# Side-chain preferences of a minibinder against a bacterial oxidase-domain protein

A helical tyrosine lay at the centre of the target site, with a group of arginines to one side and a largely nonpolar surface to the other. The target was a bacterial pyridoxamine 5'-phosphate oxidase N-terminal domain-containing protein, and the binder was a 70-residue minibinder with two helices. All structures and binding outcomes described here were computed; none was measured.

Target sequence: MPSGPRRQAVRGGAAMFTQPMPWEGRSGGLSDREMAEFLAAPWNGRLATITPERTPHVTPVWYEYHPADRTIEIVARARSAFVRHIQADPHVAFHIADDVHLSHTRVLVEGTATIIEGPVAPHQSPRIRALVAKMVAKYIGPAGTEYAVRTDDRPRYLIRITPHKVTTWTGREWHPRYRRRE

Starting binder: MMTRDEIDDDLDALVDQAQELNQSIFKLQEQIASGELSEAEVAMAEHNIAELERQKAGVDARWRERLREY

Predicted starting complex, target first:
């Protein structure tokens, strides 16, 4: 993981955060436009679900963010264990993070997952078929269209995550505003 | 002769490989775009991207070949 941070030392008086920091990057939450731009890139999503044993479970997933209605869609194989988790308890968390840049841009979504359609093969659902094509192009690249066509008979669920709370951040964690001594 | 489930699993493994290669390319492209790499580091990253693209083309070709067998 190429995540070695380059950090500037936080100067004395940390409890006050009054020292100018040699900080060249932006720090703080994302605007709506910035969030949409970040989520359009092929960062992996991490979907947290609740198992029947009431324990956490996390699955890496492909996703599509819809800025107009602020929802996230996931296409799951019918065999995916997290689909059964969602059927029993729809509460989820969804996390997307840049693990390359020192800004460590990240989005946390807390909300509910709803099965909108399925299980159905993509050739039987124009909506699932279009979403699969979009996701394979995003995550696999230009050759993804062929992969989508060749897997057109594999049953999928269309899942929508509706956020109740969205937390975003970009920039170094020692921004003077947030570095207070308790 | 492979069963349909075995073919599906094998095709899934090849798609997973293609995705991992594409993710590696994307992350190298993001490193170049960051402006944090020296000229020598950019040249090495571009070389690595070209190699990863060759590997991905090979995975794509193997996927097509496997699919034609059934």
């Amino acid at each position: 993981m190429p995540s070695g941070p380059r950090r500037q030392a936080v100067r004395g008086g940390a409890a006050m955060f009054t020292q100018p920091m040699p900080w060249e990057g932006r720090s703080g939450g994302l605007s709506d436009r910035e969030m949409a731009e970040f989520l359009a890139a092929p960062w992996n999503g991490r979907l947290a679900t609740i198992t029947p044993e009431r324990t956490p479970h996390v699955t890496p997933v492909w996703y599509e963010y819809h800025p107009a209605d602020r929802t996230i869609e996931i296409v799951a194989r019918a065999r995916s264990a997290f689909v059964r988790h969602i059927q029993a308890d729809p509460h989820v968390a969804f996390h997307i993070a840049d693990d390359v840049h020192l800004s460590h841009t990240r989005v946390l979504v807390e909300g509910t997952a709803t099965i909108i359609e399925g299980p159905v093969a993509p050739h039987q659902s124009p909506r699932i078929r279009a979403l699969v094509a979009k996701m394979v192009a995003k995550y696999i690249g230009p050759a993804g269209t062929e992969y989508a066509v060749r897997t057109d008979d594999r049953p999928r669920y269309l899942i929508r995550i509706t956020p109740h709370k969205v937390t975003t951040w970009t920039g170094r964690e020692w921004h003077p505003r947030y570095r207070r001594r308790e | 002769m492979m069963t349909r489930d075995e073919i599906d699993d094998d095709l899934d493994a090849l798609v997973d490989q293609a995705q991992e290669l594409n993710q590696s390319i994307f992350k190298l492209q993001e490193q170049i775009a960051s402006g944090e790499l020296s000229e020598a580091e950019v040249a090495m990253a571009e070389h690595n991207i070209a190699e990863l693209e060759r590997q991905k083309a090979g995975v794509d070709a193997r996927w097509r070949e496997r699919l034609r067998e059934y």

In the starting model, binder residues V15, A18, D60 and W63 surrounded that tyrosine, Y147. Helix 1 of the binder ran from the target's R77, R79 and R154 to its W43, V100 and H101, while helix 2 lay along the target's E146 and R150. Each mutant was made from and compared with the baseline, the best design up to that point.

## The V100–L102 rim and the central surface

E36D left the ranking essentially unchanged. This binder loop residue only grazed the target's L102, whether as glutamate or as the shorter aspartate, and the edit was not kept.

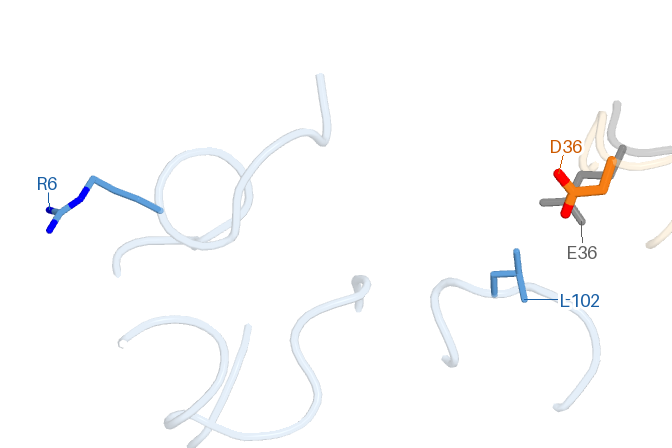
E36D near target R6 and L102, with the old side chain in gray, the new one in orange and target residues in blue. Each close-up shows one of several predicted models, with close polar atoms joined by dashes; the text counts only contacts that most of the models share.

Q31H also ranked level with the baseline. Late in helix 1, histidine rested against the target's V100, which glutamine had only brushed, but the closer fit brought no predicted advantage.

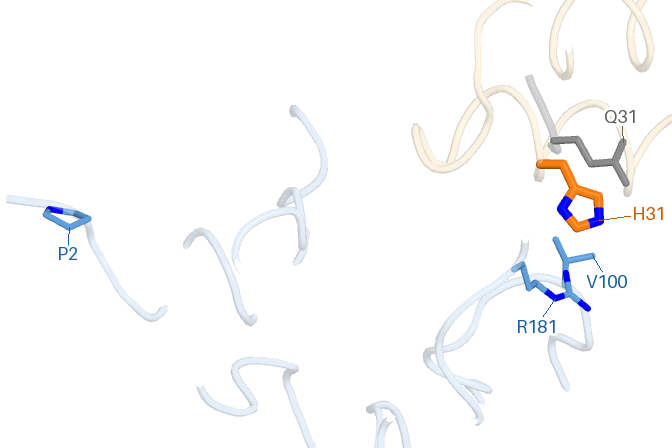
Q31H with target P2, V100 and R181.

Q19H+N22I+E36D+R64Q was predicted to impair binding. In the baseline, binder Q19 lay against target W62 and Y139, binder N22 hydrogen-bonded to the Y139 backbone, and binder R64 paired with target E146. An isoleucine side chain cannot make that hydrogen bond, nor can glutamine form a salt bridge. The mutant could not be placed reliably on the target, however, so its contacts offered no explanation.

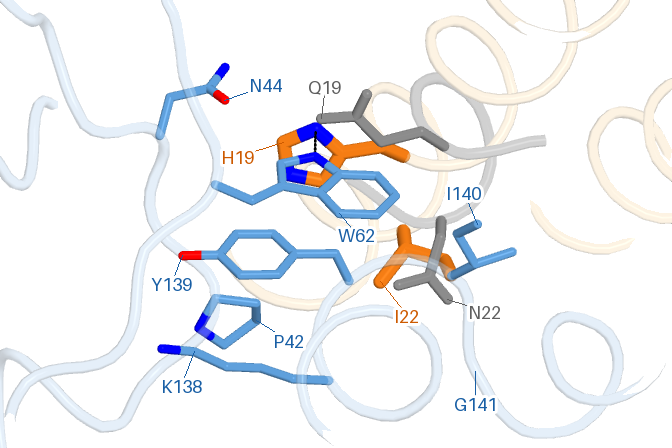
Q19H and N22I among target P42, N44, W62 and K138 through G141.

## The helix bearing E146 and R150

R64Y was a poorer predicted binder. The edit removed the helix 2 arginine that paired with the target's E146. The resulting pose was too uncertain to interpret, but loss of the positive charge was a plausible cause.

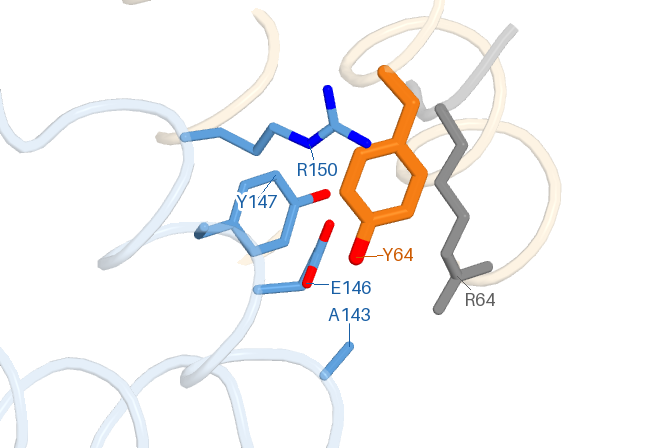
R64Y facing target A143, E146, Y147 and R150.

E36Q+L67M was expected to leave affinity about the same. Binder position 36 still skimmed target L102, and methionine, a flexible nonpolar substitute for leucine, lay against target R150 as before. The starting design remained the baseline.

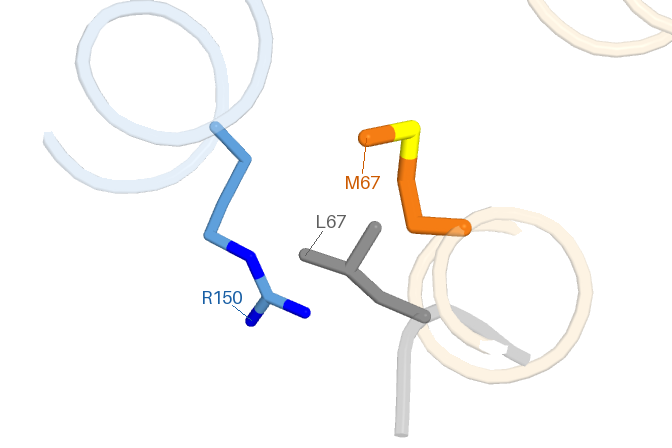
L67M beside target R150.

R68D was predicted to improve binding greatly. The original arginine, near the end of helix 2, had no persistent partner, whereas aspartate formed a salt bridge with the target's R150. Reversing the charge probably turned an unfavorable electrostatic neighbor into a complementary one. Binder L11 and L67 also gained contact with target R154 and T151, respectively. This mutant became the baseline.

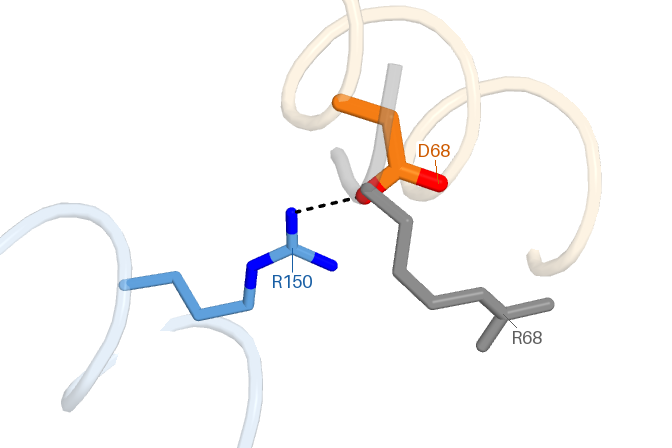
R68D beside target R150.

## Nonpolar contacts around Y147

L11G+L67F ranked lower. On helix 1, L11 had lain against target Y147 and R154, and glycine reached neither. On helix 2, phenylalanine stayed on target R150 and added a backbone hydrogen bond to it, but lost target T151. Reduced packing and glycine's low helix propensity could both have contributed, although the two edits were not separated.

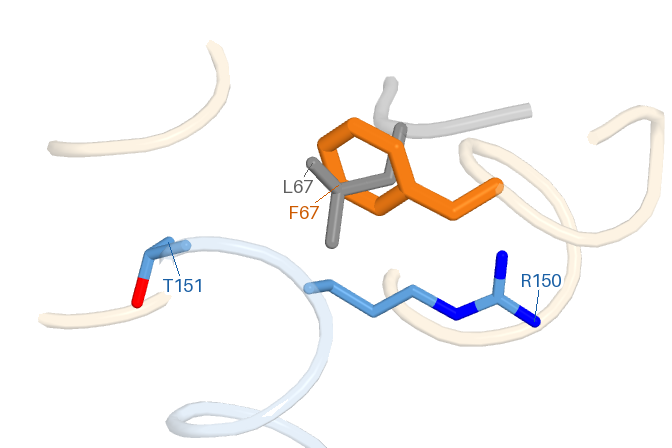
L67F with target R150 and T151.

V15A+S34T was expected to be a much weaker binder. V15, midway along helix 1, had spanned the target's W62, I140 and Y147, while alanine reached only Y147. Binder position 34 remained at the fringe of target H101. The loss of branched, nonpolar bulk at position 15 was therefore the likelier cause.

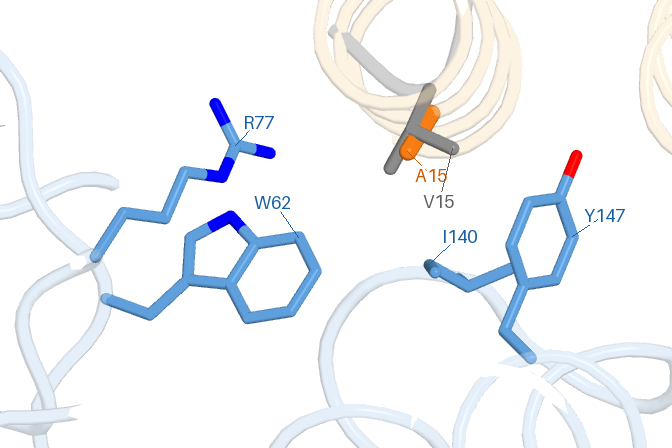
V15A among target W62, R77, I140 and Y147.

## The surface around W43 and W62

F26Y made no appreciable difference to predicted binding. Either ring on helix 1 covered the target's P42 and W43, and the added hydroxyl found no partner.

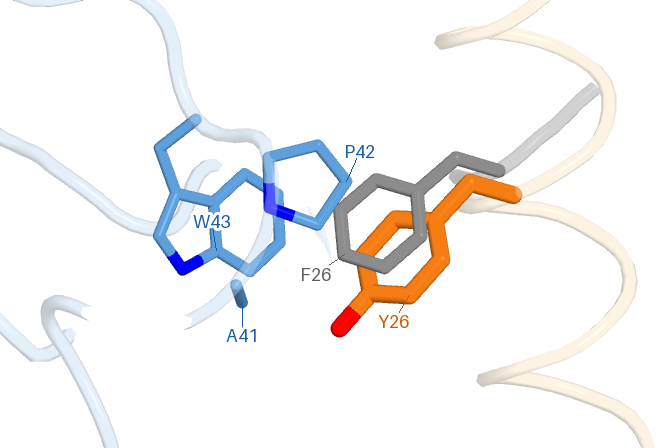
F26Y against target A41, P42 and W43.

D5E+Q19Y+E36Y+W63M ranked alongside the baseline. Binder Y19 kept glutamine's contact with target W62, reached Y139 and hydrogen-bonded to N44, while binder Y36 engaged target W23 and L102. In contrast, binder M63 gave up most of tryptophan's contact with target A143, E146 and Y147, and binder position 5 lost a marginal contact with target R79. Gains and losses may have cancelled, and none of the edits was retained.

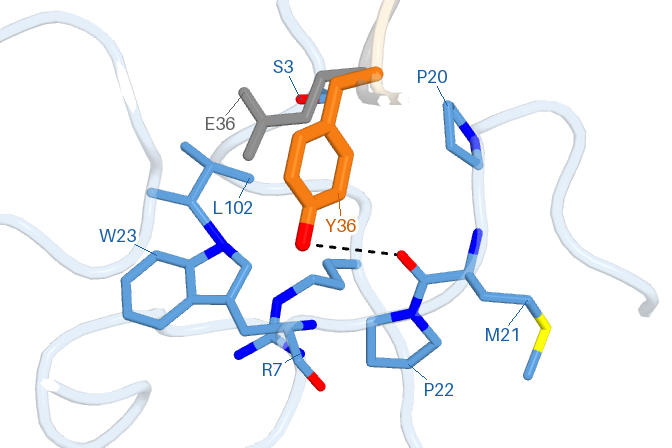
E36Y near target P20 through W23 and L102, with the old binder laid onto the new pose.

F26W+R64Q was expected to reduce affinity sharply. Tryptophan preserved the contacts with target P42 and W43 and extended to A41. Glutamine, however, lost the salt bridge to target E146 and scarcely reached that residue. Together with R64Y, this pointed to the missing charge at binder position 64.

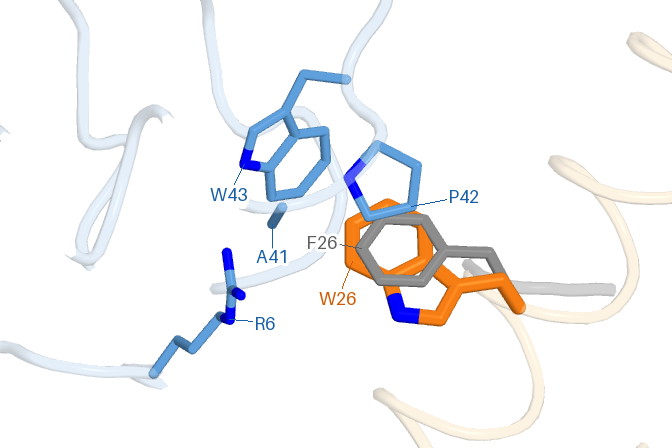
F26W with target R6, A41, P42 and W43.

Q19H+F26W was a better predicted binder. Where glutamine had simply rested on target W62, histidine hydrogen-bonded to it and also touched Y139, as suits a ring that is both flat and polar. Binder W26 again covered target A41, P42 and W43. Neither edit could be credited alone, but the result strengthened the suspicion that R64Q had harmed the preceding mutant. Both edits joined R68D in the baseline.

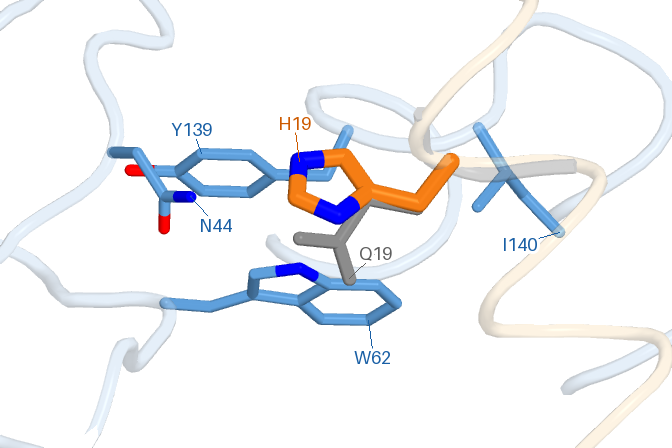
Q19H among target N44, W62, Y139 and I140.

## The H101 loop and the K138–I140 backbone

E30N+L67F ranked far lower. On helix 1, the shorter, neutral asparagine still touched the target's H101 but lost glutamate's hydrogen bond to it. Binder L67 had contacted target Y147, R150 and T151, whereas phenylalanine kept only R150. As in the earlier L67F mutant, the rigid ring seemed to fit less well, though either edit could have caused the decline.

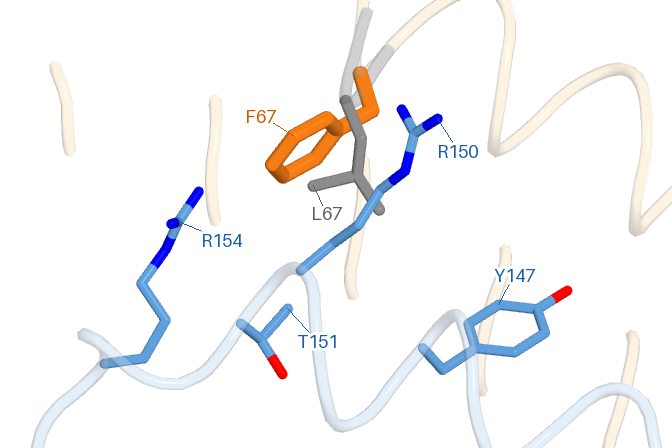
L67F with target Y147, R150, T151 and R154.

A18E+E30M+E36L+K56Q was predicted to impair binding severely. A18E put a charge where alanine had fitted against the target's nonpolar I140, and K56Q removed a hydrogen bond from helix 2 to the I140 backbone. Binder M30 traded the hydrogen bond with target H101 for broader packing on T18, W43, V100 and H101, and binder L36 lost target L102. The binder also shifted on the target, which obscured the part played by each edit.

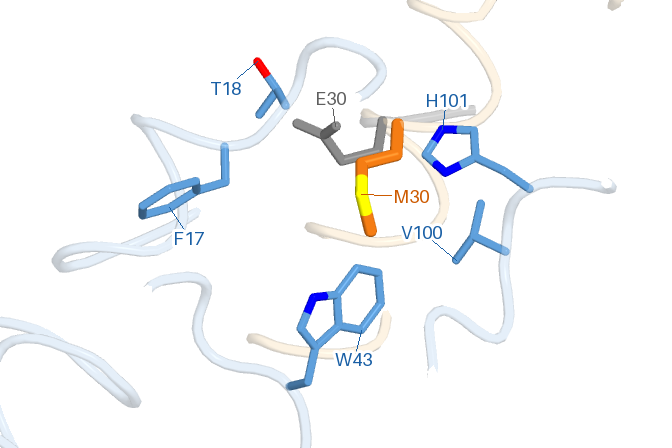
E30M among target F17, T18, W43, V100 and H101, with the old binder laid onto the new pose.

D8N+N22H+W63M+Y70R was expected to enhance affinity. Binder H22 stayed against target Y139 and I140, but its hydrogen bond went to the backbone of K138 instead of Y139. At the binder's C-terminus, arginine replaced an unengaged tyrosine and reached the target through a salt bridge to D153, a hydrogen bond to the R150 backbone and packing on T151, despite the like charge of R154 nearby.

Binder N8 still touched target R154 but no longer formed a salt bridge, and binder M63 kept only target Y147 among tryptophan's partners. The new interactions apparently outweighed these losses, although no edit was isolated. All four entered the baseline.

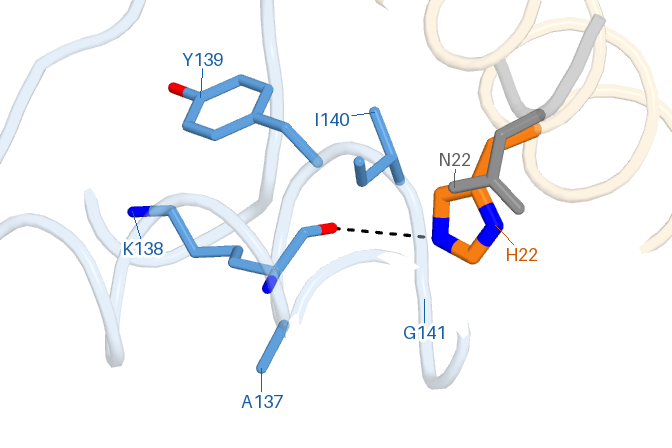
N22H beside target A137 through G141.

## Helix 2 and its target partners

Q31M+R64K left predicted affinity much as it was. Methionine lay on the target's V100 as glutamine had, and lysine preserved the salt bridge with target E146, though close to the positive R150. This suggested that binder position 64 needed a positive charge more than arginine itself. The edits were not carried forward.

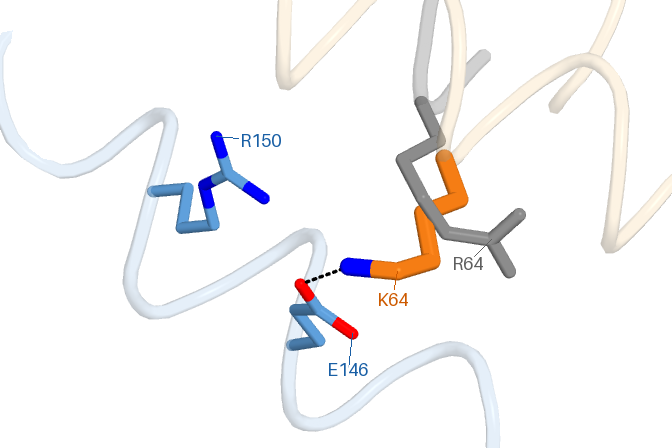
R64K with target E146 and R150.

K56R+L67A was a far poorer predicted binder. Arginine conserved lysine's charge but not its hydrogen bond to the target's I140 backbone. Alanine still touched target R150 but lost the backbone hydrogen bond to it and the contact with E146. On helix 1, binder D9 and D16 also lost their salt bridges to target R79 and R77, suggesting that one or both edits disturbed the wider interface.

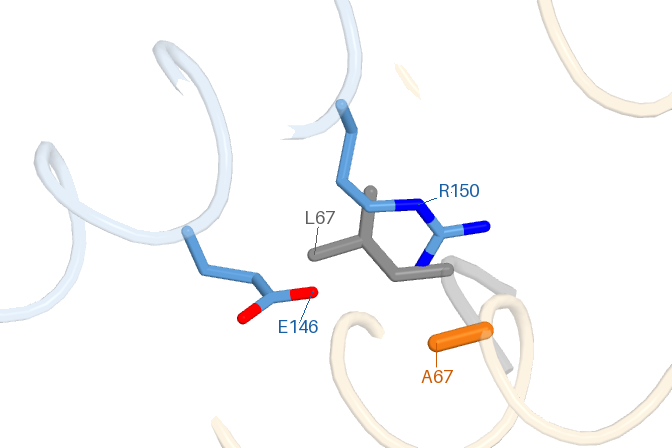
L67A near target E146 and R150, with the old binder laid onto the new pose.

## The interface as a whole

The best design was D8N+Q19H+N22H+F26W+W63M+R68D+Y70R. It ranked far higher than the starting binder, and its interface was predicted with confidence.

Final binder: MMTRDEINDDLDALVDQAHELHQSIWKLQEQIASGELSEAEVAMAEHNIAELERQKAGVDARMRERLDER

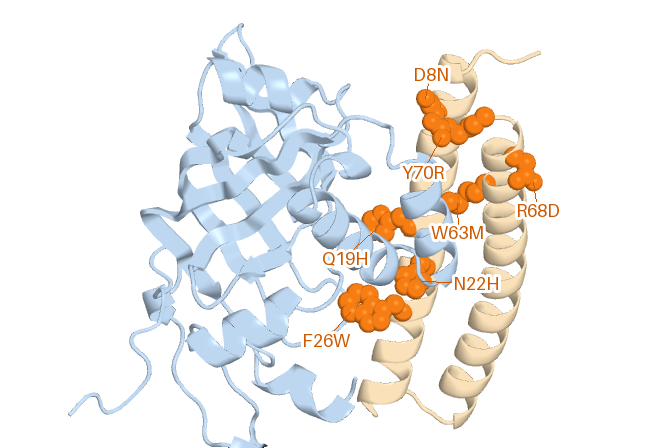
The final complex, with the target in pale blue, the binder in pale orange and side chains that differ from the start as orange spheres.

The predictions favored complementary charges along helix 2, above all an acid at binder position 68 for target R150 and arginine or lysine at 64 for target E146. Single edits supported the importance of both positions. Arginine at 70, facing target D153, was favored only as part of a group. The binder's D9, D12 and D16 met the target's arginine cluster but were never varied.

Along helix 1, the models favored valine at 15 against target W62 and Y147, and an aromatic ring at 26 over target P42 and W43. Histidines at 19 and 22, which combined packing with hydrogen bonding, appeared in higher-ranking mutants. The preferred designs also retained a small alanine at 18, glutamate at 30 for target H101, lysine at 56 for the target's I140 backbone, and leucine at 67, where methionine was tolerated. Most of these preferences were inferred from combined edits.

Binder positions 31 and 36 appeared permissive, and 63 did not require tryptophan. The predictions disfavored mutants that removed the charge at 64, shrank the nonpolar side chains at 11, 15 or 67, placed phenylalanine at 67, or gave up the hydrogen bonds made from 30 and 56.